# Swapping residues in a nanobody against PqqD

The starting design was a 123-residue nanobody (VHH), modelled with its CDR2 and CDR3 loops lying against PqqD, the peptide chaperone of pyrroloquinoline quinone biosynthesis, from Cyanophyceae. All structures and binding effects here were computed, not measured.

Target sequence: MIEEERVYYLDNLGFASGVRLHWSTARQQHWLLFPEGALFLNPTAVAILSICDGYRSFTAISQILSSQFCDVDINQVQNLLLQMLKRGLLINKTP

Starting design: EVQLVESGGGLVQAGGSLRLSCAASGFTVGSSTVGWYRQAPGKQRVVVASINSLIGEFYSNSVKGRFTISRDNAKNTVYLQMNSLKPEDTAVYYCAKDETTITGLKLSTKLYWGQGTQVTVSS

Modelled complex:
Amino acid sequence: MIEEERVYYLDNLGFASGVRLHWSTARQQHWLLFPEGALFLNPTAVAILSICDGYRSFTAISQILSSQFCDVDINQVQNLLLQMLKRGLLINKTP
Amino acid sequence: EVQLVESGGGLVQAGGSLRLSCAASGFTVGSSTVGWYRQAPGKQRVVVASINSLIGEFYSNSVKGRFTISRDNAKNTVYLQMNSLKPEDTAVYYCAKDETTITGLKLSTKLYWGQGTQVTVSS
């Protein structure tokens, strides 16, 4: 059974209220902290989420990542962003 | 054809440890989102931890620092190491695959559940 079906947009993504990207010096690792819990982030996820400032189109996000990394899989970037939207950790900041 | 079989539950004293296993078939755990959920009597089923190959590992605040999710791709199995167990951790623990289907910008999510394994923590 499909639990949920939504149409999402990948432009102007930024963190929802109460969601923070945090570097732990003690743990030498990035966390995404939010009211329900915490995400222990893979380095690729950190790179993608760090450029979600609320003002970039998906095209701009893709271009930035392609300029910084040789083998960017755009489908995986899209998948990550959609999953963060599903979790309510990213939101569309501006119309 | 997607199947998830949980094992490793049982009765344990507070402060003890258990390791739950989720043997998966019909999909590859290493390229999927797999999570552990629990349901205490009279309560809603809630997420405890999940592992995603792109994002990383999620932990709820109630288990962060005590539980660790992991996977063994060769055995196609996901684990939940539960340390410092408390009576509040008593529940049926379910393994689930979170299958996300993307058509254009439409995201649909389907959960495939195991049958569950009982964990009982005595004081």

Numbering is sequential along each chain and follows no antibody scheme. CDR2 made backbone hydrogen bonds with the target's Ala38, Phe40 and Asn42, while CDR3 did the same with its Glu3, Glu4, Arg6 and Tyr8. Both loops also set side chains against the target's helical stretch from Gln76 to Arg87. Each step was made on the best design so far, called the baseline.

## Step 1: Y59R + G104I

The binder's Tyr59 shared a backbone hydrogen bond with target Ala38, and its Gly104 backbone bonded to target Gln78. With Y59R + G104I, predicted affinity fell sharply. No reliable pose emerged, so contacts could not explain the loss, and the starting design remained the baseline.

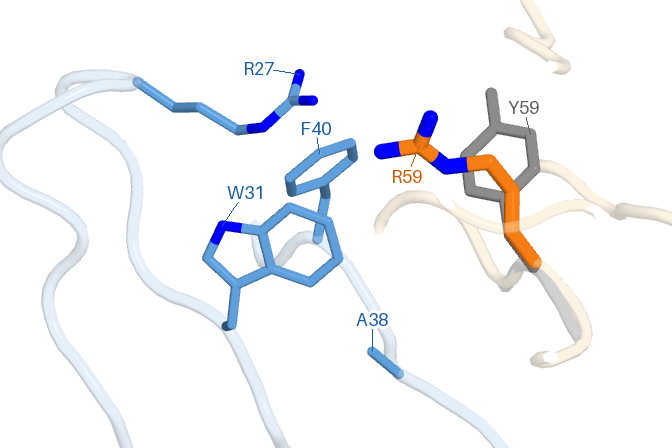
Y59R near target Arg27, Trp31, Ala38 and Phe40, with the old side chain gray, the new one orange and target residues blue. The close-ups each come from a single predicted structure, whose polar contacts are dashed; the text goes by what most predictions agree on, which may be fewer bonds.

## Step 2: G56S + L107D

Binder Gly56 grazed target Phe40 and Asn42. Binder Leu107 paired its backbone with target Arg6 and rested against Tyr8, Leu82 and Lys86. The swaps greatly weakened predicted affinity and were dropped. The complex could not be placed with confidence. A carboxylate would plausibly suit leucine's largely nonpolar site poorly, though the serine may also have contributed.

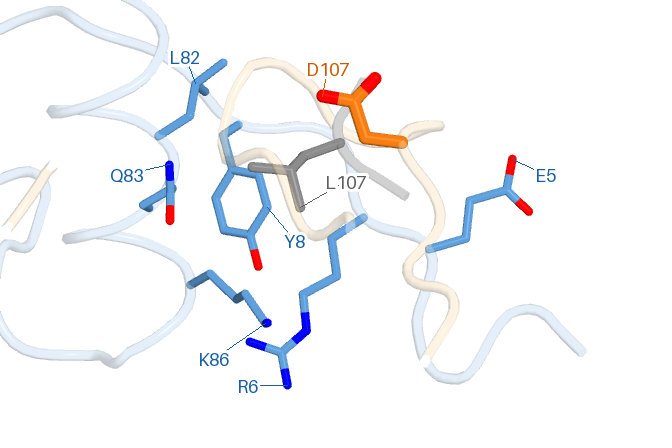
L107D laid onto the baseline pose, among target Arg6, Tyr8, Leu82 and Lys86.

## Step 3: T33V + G56N

Thr33, in the binder's CDR1, only skimmed target Gln83 and Arg87, as binder Gly56 did target Phe40 and Asn42. Against the baseline, the pair was predicted to give a far poorer binder and was discarded. No dependable pose formed. Glycine can adopt backbone angles that other residues resist, so it may have mattered despite its light contact.

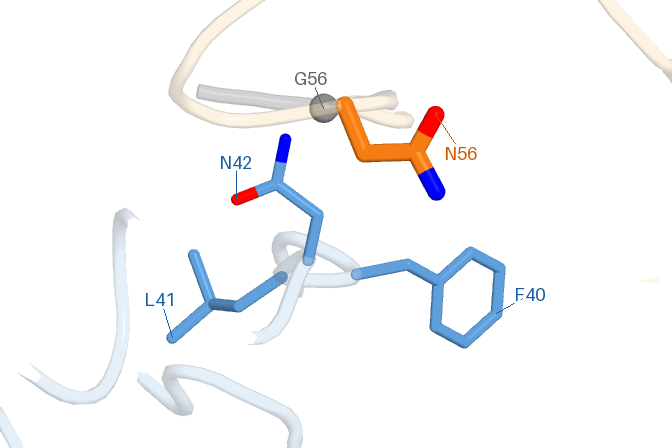
G56N beside target Phe40, Leu41 and Asn42.

## Step 4: F58I + T109Y

Binder Phe58 lay over target Phe34, Gly37 and Leu39. Binder Thr109 made backbone bonds with target Glu3 and Glu4 and leaned on Lys86. With these swaps, computed affinity dropped steeply, and the baseline stood. The pose was uncertain, leaving either the lost ring at 58 or the added bulk at 109 as a possible cause.

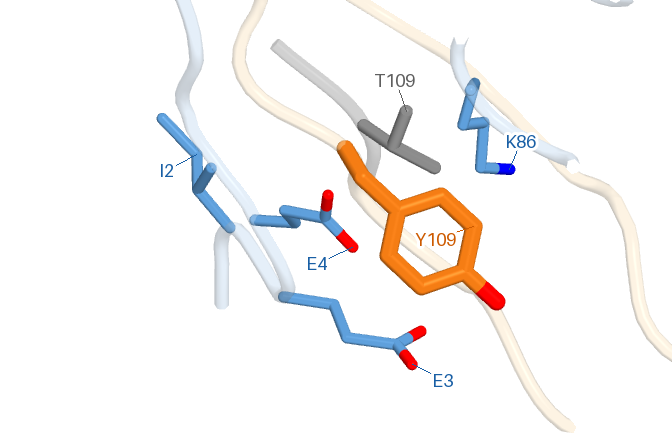
T109Y overlaid on the baseline pose, near target Ile2, Glu3, Glu4 and Lys86.

## Step 5: G56N + L107Y

Binder Gly56 brushed target Phe40 and Asn42, while binder Leu107 sat among target Tyr8, Leu82 and Lys86. The pair severely weakened modelled affinity and was not kept. There was no trustworthy pose to inspect. Tyrosine might have crowded the leucine site, but G56N had already appeared in one large loss without it.

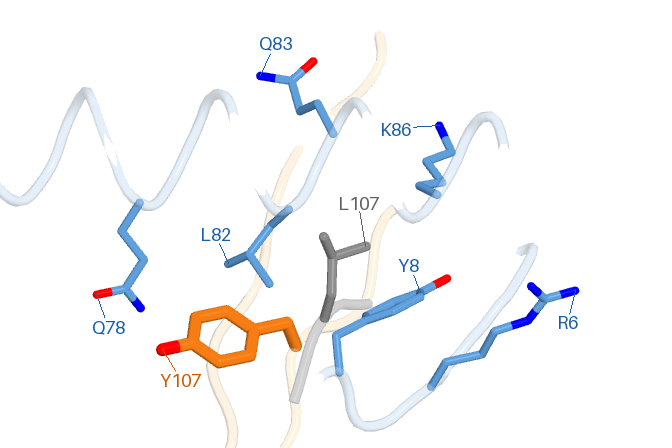
L107Y laid onto the baseline pose, with target Tyr8, Gln78, Leu82 and Lys86.

## Step 6: I102T + L111H

In the binder's CDR3, Ile102 touched target Asn79 and Leu82, and Leu111 touched target Glu3. Against the baseline, I102T + L111H was predicted to make a far better binder, and both swaps were carried forward.

Thr102 kept the same partners, while His111 only brushed target Met1 and Glu3. Binder Leu54 shifted from target Asn79 to Leu80, and binder Leu107 gained target Gln83. More polar side chains may have suited neighbours such as asparagine and glutamate, but these modest changes did not explain so large a gain.

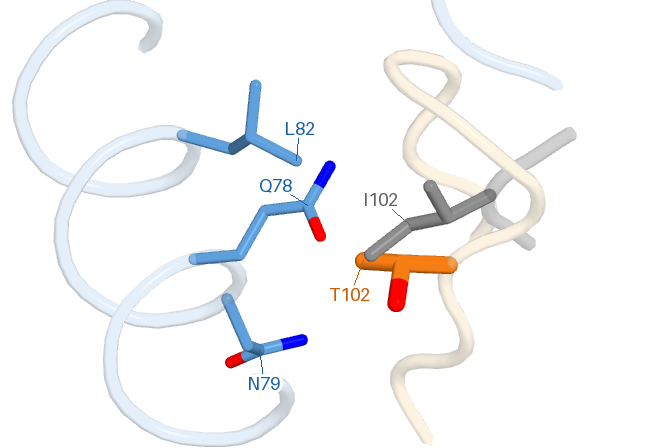
I102T beside target Gln78, Asn79 and Leu82.

## Step 7: D98E + K106R

In the new baseline, binder Asp98 had no consistent partner and binder Lys106 touched only target Val7; neither retained its starting salt bridge. With D98E + K106R, predicted affinity rose, and this design became the baseline.

Glu98 formed a salt bridge with target Lys86, and Arg106 formed one with target Glu5 while lying against Glu5 and Val7. Binder Thr109 also regained its backbone bond to target Glu4. Both swaps preserved charge and added reach, which probably helped them meet opposite charges.

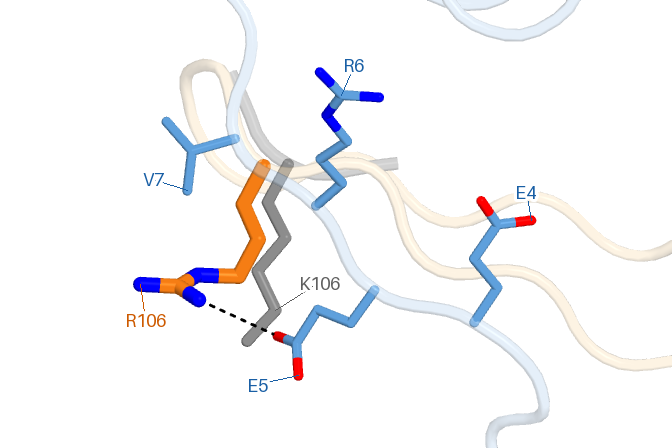
K106R alongside target Glu4, Glu5, Arg6 and Val7.

## Step 8: L105A + T109H

Binder Leu105 paired its backbone with target Tyr8 and nestled against Tyr8 and Leu10. Binder Thr109 met target Glu3, Glu4 and Lys86. The swaps greatly weakened predicted affinity and were dropped.

His109 preserved threonine's contacts, but Ala105 kept only the backbone bond. Other contacts went too, including binder Asn52's hydrogen bond to target Gln83. Lost hydrophobic packing at 105 was a likely cause, although histidine could not be cleared.

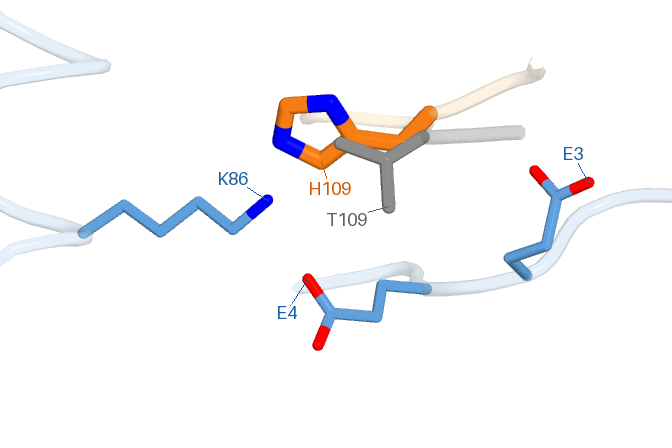
T109H near target Glu3, Glu4 and Lys86.

## Step 9: Y59F + T109I

Binder Tyr59 bonded to the backbone of target Ala38 and by now also touched Phe40. Binder Thr109 held target Glu3, Glu4 and Lys86. The pair was predicted to leave binding about unchanged, so the baseline stayed.

Phe59 kept tyrosine's contacts, suggesting that the hydroxyl was dispensable. Ile109 retained target Glu4 and Lys86 but lost the bond to Glu3. Binder Glu98's salt bridge also disappeared, with no evident net cost.

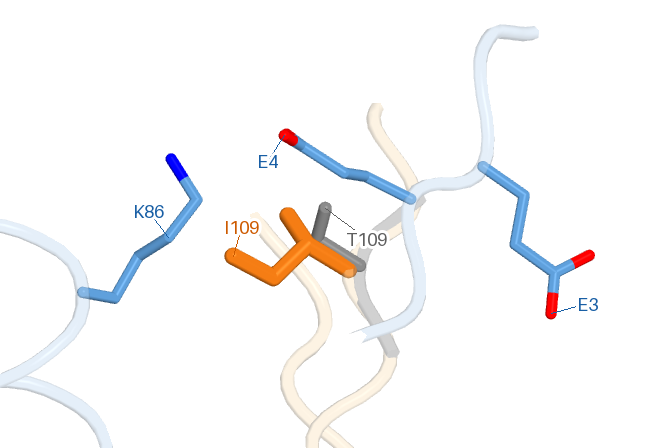
T109I beside target Glu3, Glu4 and Lys86.

## Step 10: F58N + L107I

Binder Phe58 now covered target Phe34, Glu36 and Gly37, and binder Leu107 lay against target Tyr8, Leu82 and Gln83. With F58N + L107I, modelled affinity fell far below the baseline, which was retained. No convincing pose resulted. Asparagine probably replaced the ring poorly, and isoleucine's branch near the backbone may also have fitted badly.

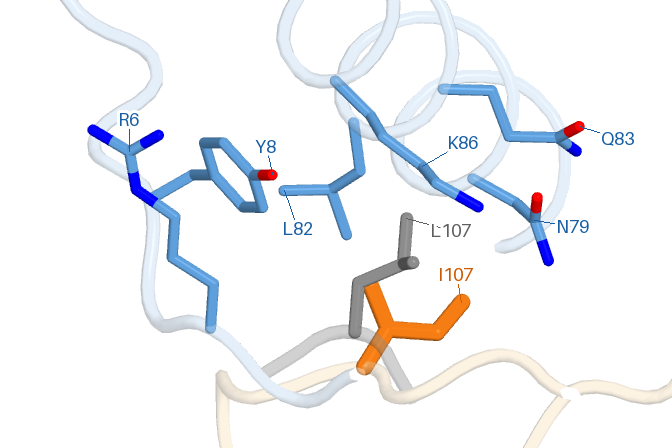
L107I overlaid on the baseline pose, among target Tyr8, Leu82, Gln83 and Lys86.

## Step 11: F58V + L107M

The same binder residues were swapped, Phe58 from beside target Phe34 and Leu107 from between target Tyr8 and Leu82. The pair sharply weakened computed affinity and was discarded. The binder again had no reliable placement. Both replacements were nonpolar, suggesting that at least one site needed a particular shape as well as hydrophobicity.

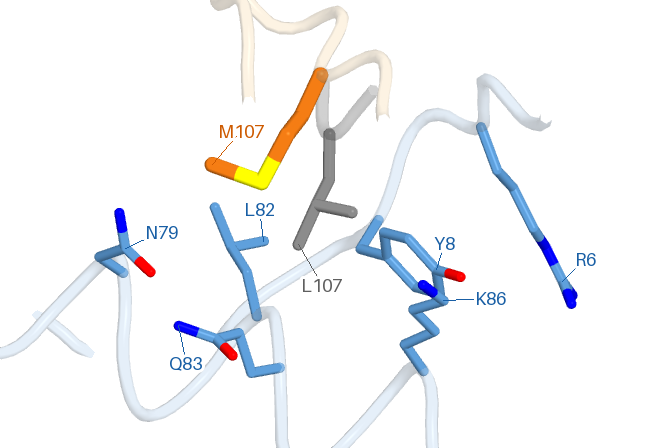
L107M laid onto the baseline pose, near target Tyr8, Asn79, Leu82 and Gln83.

## Step 12: N52R + I55V

Binder Asn52 hydrogen-bonded to target Gln83. Binder Ile55 sat among target Leu39, Leu80, Gln83 and Met84, with a backbone bond to Asn42. Against the baseline, the variant was predicted to be a much poorer binder and was not kept.

Arg52 lost the hydrogen bond and came against target Arg87, a like charge. Val55 no longer reached target Gln83 or Met84, and binder Glu57 lost a salt bridge to target Arg27. Repulsion and a less filled hydrophobic site could both have contributed.

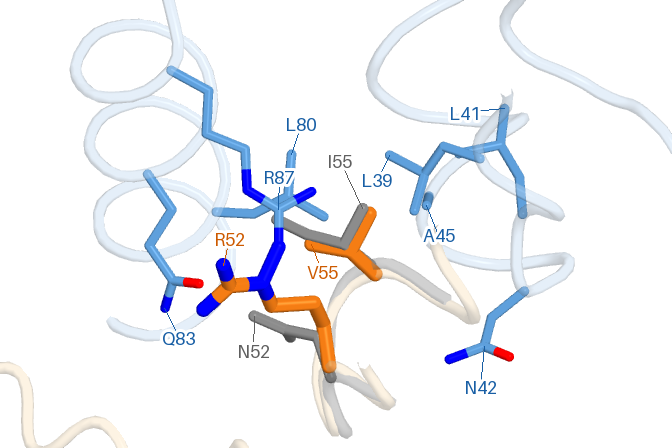
I55V and N52R with target Leu39, Asn42, Leu80, Gln83 and Arg87.

## Step 13: L54A + T109I

Binder Leu54 rested on target Gln76 and Asn79, its backbone bonded to Asn42. Binder Thr109 met target Glu3, Glu4 and Lys86. With these swaps, predicted affinity fell, and the baseline stood.

Ala54 made only glancing contact, whereas Ile109 kept threonine's partners. Since T109I had been part of a neutral pair in step 9, the shortened side chain at 54 was the likelier cause.

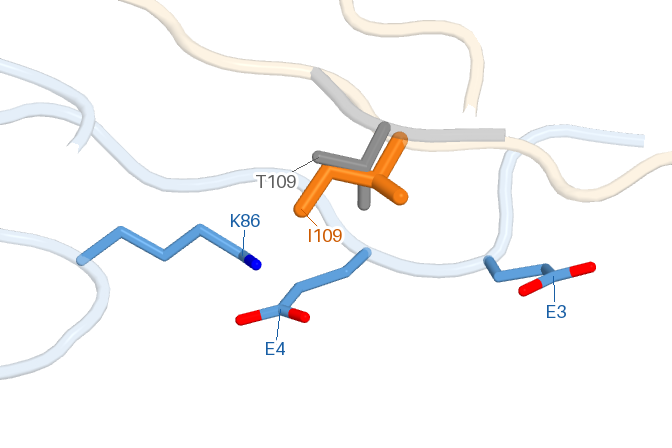
T109I with target Glu3, Glu4 and Lys86.

## Step 14: F58L + T109H

Binder Phe58 touched target Phe34, Glu36 and Gly37, and binder Thr109 lay along target Glu3 and Glu4, beside Lys86. The pair greatly weakened expected affinity and was dropped.

Leu58 touched target Phe34 and Leu39 but left Glu36 and Gly37. His109 lost the bond to target Glu3, and binder Glu57 lost its salt bridge. Leucine may have covered this patch less well than a flat ring, though T109H had now accompanied large losses twice.

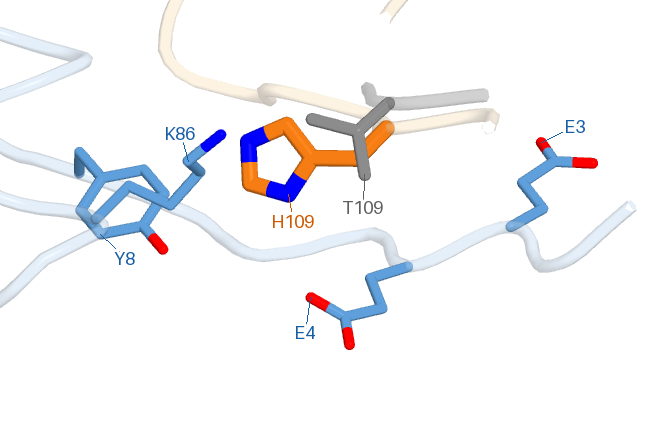
T109H near target Glu3, Glu4, Tyr8 and Lys86.

## Step 15: F58Y + H111L

Binder Phe58 lay on target Phe34, Glu36 and Gly37. In this baseline, binder His111 touched target Glu3 and hydrogen-bonded to it through both backbone and side chain. The swaps were predicted to leave a poorer binder, so neither was kept.

Tyr58 lost target Glu36, Leu111 moved to target Ile2, and binder Glu57's salt bridge went again. Leucine's side chain cannot hydrogen-bond to glutamate, which may explain part of the loss, but the added hydroxyl at 58 was not tested separately.

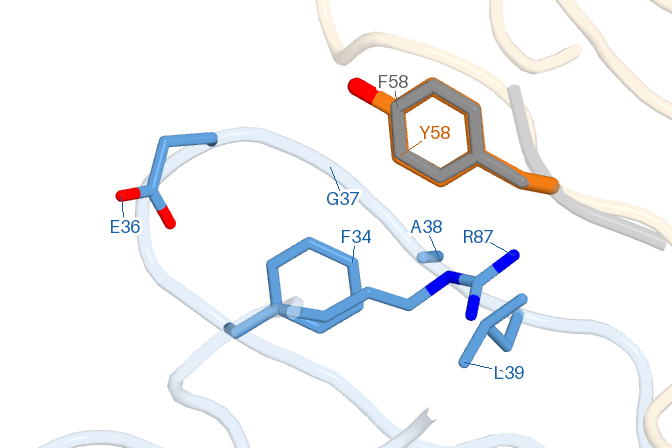
F58Y beside target Phe34, Glu36, Gly37 and Leu39.

## Step 16: T100I + K110F

Binder Thr100 scarcely reached target Asn79 and Gln83, and binder Lys110 touched target Met1. With T100I + K110F, predicted affinity rose, and both swaps entered the baseline.

Ile100 settled against target Gln83, Phe110 spread across target Met1, Ile2 and Glu3, and binder Leu105 gained target Gln78. Bulkier nonpolar side chains probably covered surface that had been loosely engaged, though neither swap could be credited alone.

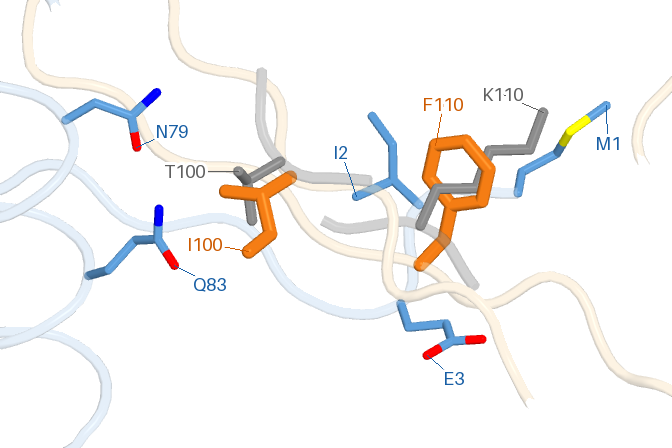
K110F and T100I with target Met1, Ile2, Glu3, Asn79 and Gln83.

## Step 17: F58L + L107K

Binder Phe58 still covered target Phe34, Glu36 and Gly37, while binder Leu107 contacted target Tyr8, Leu82, Gln83 and Lys86. The pair severely weakened modelled affinity and was discarded.

No dependable pose emerged. F58L had kept a pose on the earlier baseline in step 14, so suspicion fell partly on Lys107, which would bring a positive charge into a largely nonpolar site beside target Lys86.

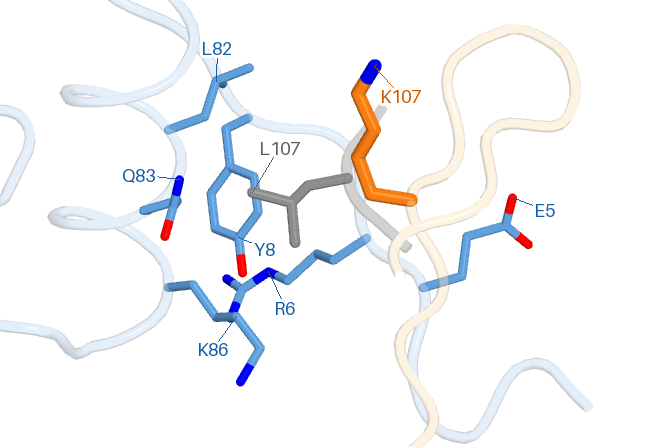
L107K overlaid on the baseline pose, among target Tyr8, Leu82, Gln83 and Lys86.

## Step 18: G56S + F110K

Binder Gly56 skimmed target Leu39 through Asn42, and binder Phe110 covered target Met1 through Glu3. Against the baseline, the swaps were predicted to give a far poorer binder and were dropped.

The complex could not be placed reliably. Lys110 had been compatible with a bound pose in earlier designs, making Ser56 the likelier source of the disruption.

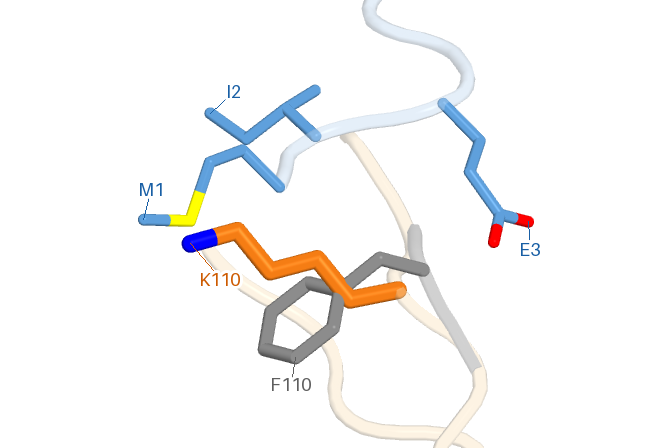
F110K laid onto the baseline pose, beside target Met1, Ile2 and Glu3.

## Step 19: Y59P + S108K

Binder Tyr59 paired its backbone with target Ala38 and touched Phe40. Binder Ser108 touched target Ile2 and Glu5, hydrogen-bonding to the latter. With Y59P + S108K, computed affinity fell steeply, and the baseline stood.

No credible pose formed. Proline lacks a backbone NH and probably disturbed the strand pairing, while lysine may have been too long for serine's place.

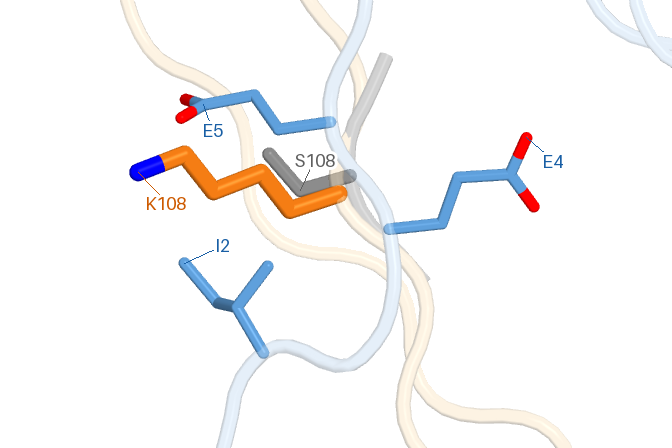
S108K overlaid on the baseline pose, near target Ile2, Glu4 and Glu5.

## The resulting design

The best design came from step 16 and carried D98E + T100I + I102T + K106R + K110F + L111H, all in CDR3. It was predicted to bind far better than the start, with a confidently modelled interface.

Final design: EVQLVESGGGLVQAGGSLRLSCAASGFTVGSSTVGWYRQAPGKQRVVVASINSLIGEFYSNSVKGRFTISRDNAKNTVYLQMNSLKPEDTAVYYCAKEEITTTGLRLSTFHYWGQGTQVTVSS

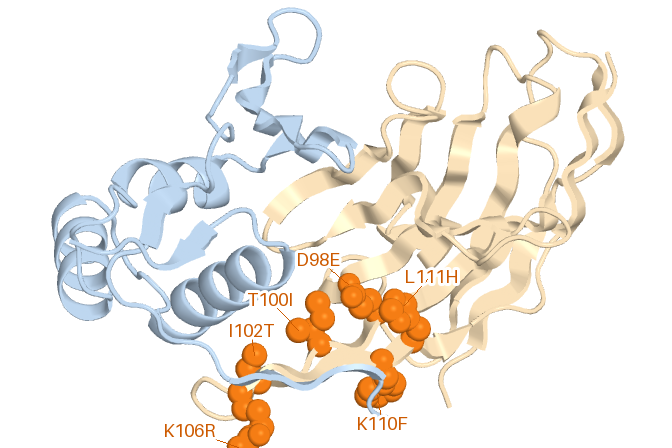
The whole final complex, with the target pale blue, the binder pale orange and side chains that differ from the start as orange spheres.

## What PqqD wants from a binder

The predictions favored backbone pairing along two target segments, Ala38 to Asn42 and Glu3 to Tyr8, supported by well-fitted nonpolar side chains. In the binder's CDR2, that meant keeping Leu54 and Ile55 against the target helix, glycine at 56, and Phe58 over target Phe34. Binder Asn52 and Glu57 supplied polar partners for target Gln83 and Arg27, and position 59 appeared to accept either tyrosine or phenylalanine.

In CDR3, they favored leucines at 105 and 107 around target Tyr8, isoleucine at 100 and threonine at 102 on the helix, and phenylalanine at 110 over the target's N-terminus. The acidic target residues Glu3 and Glu5 were met by binder His111, Arg106 and Ser108. Binder Glu98's salt bridge did not persist in the final model, so its value was less certain.

Because swaps came in pairs, each single-position preference remains an inference. The predictions disfavored designs that added a side chain at binder position 56, replaced Phe58 or Leu107, trimmed the nonpolar residues at 54, 55 or 105, put proline at 59 or histidine at 109, or set a positive charge beside the target's Arg87.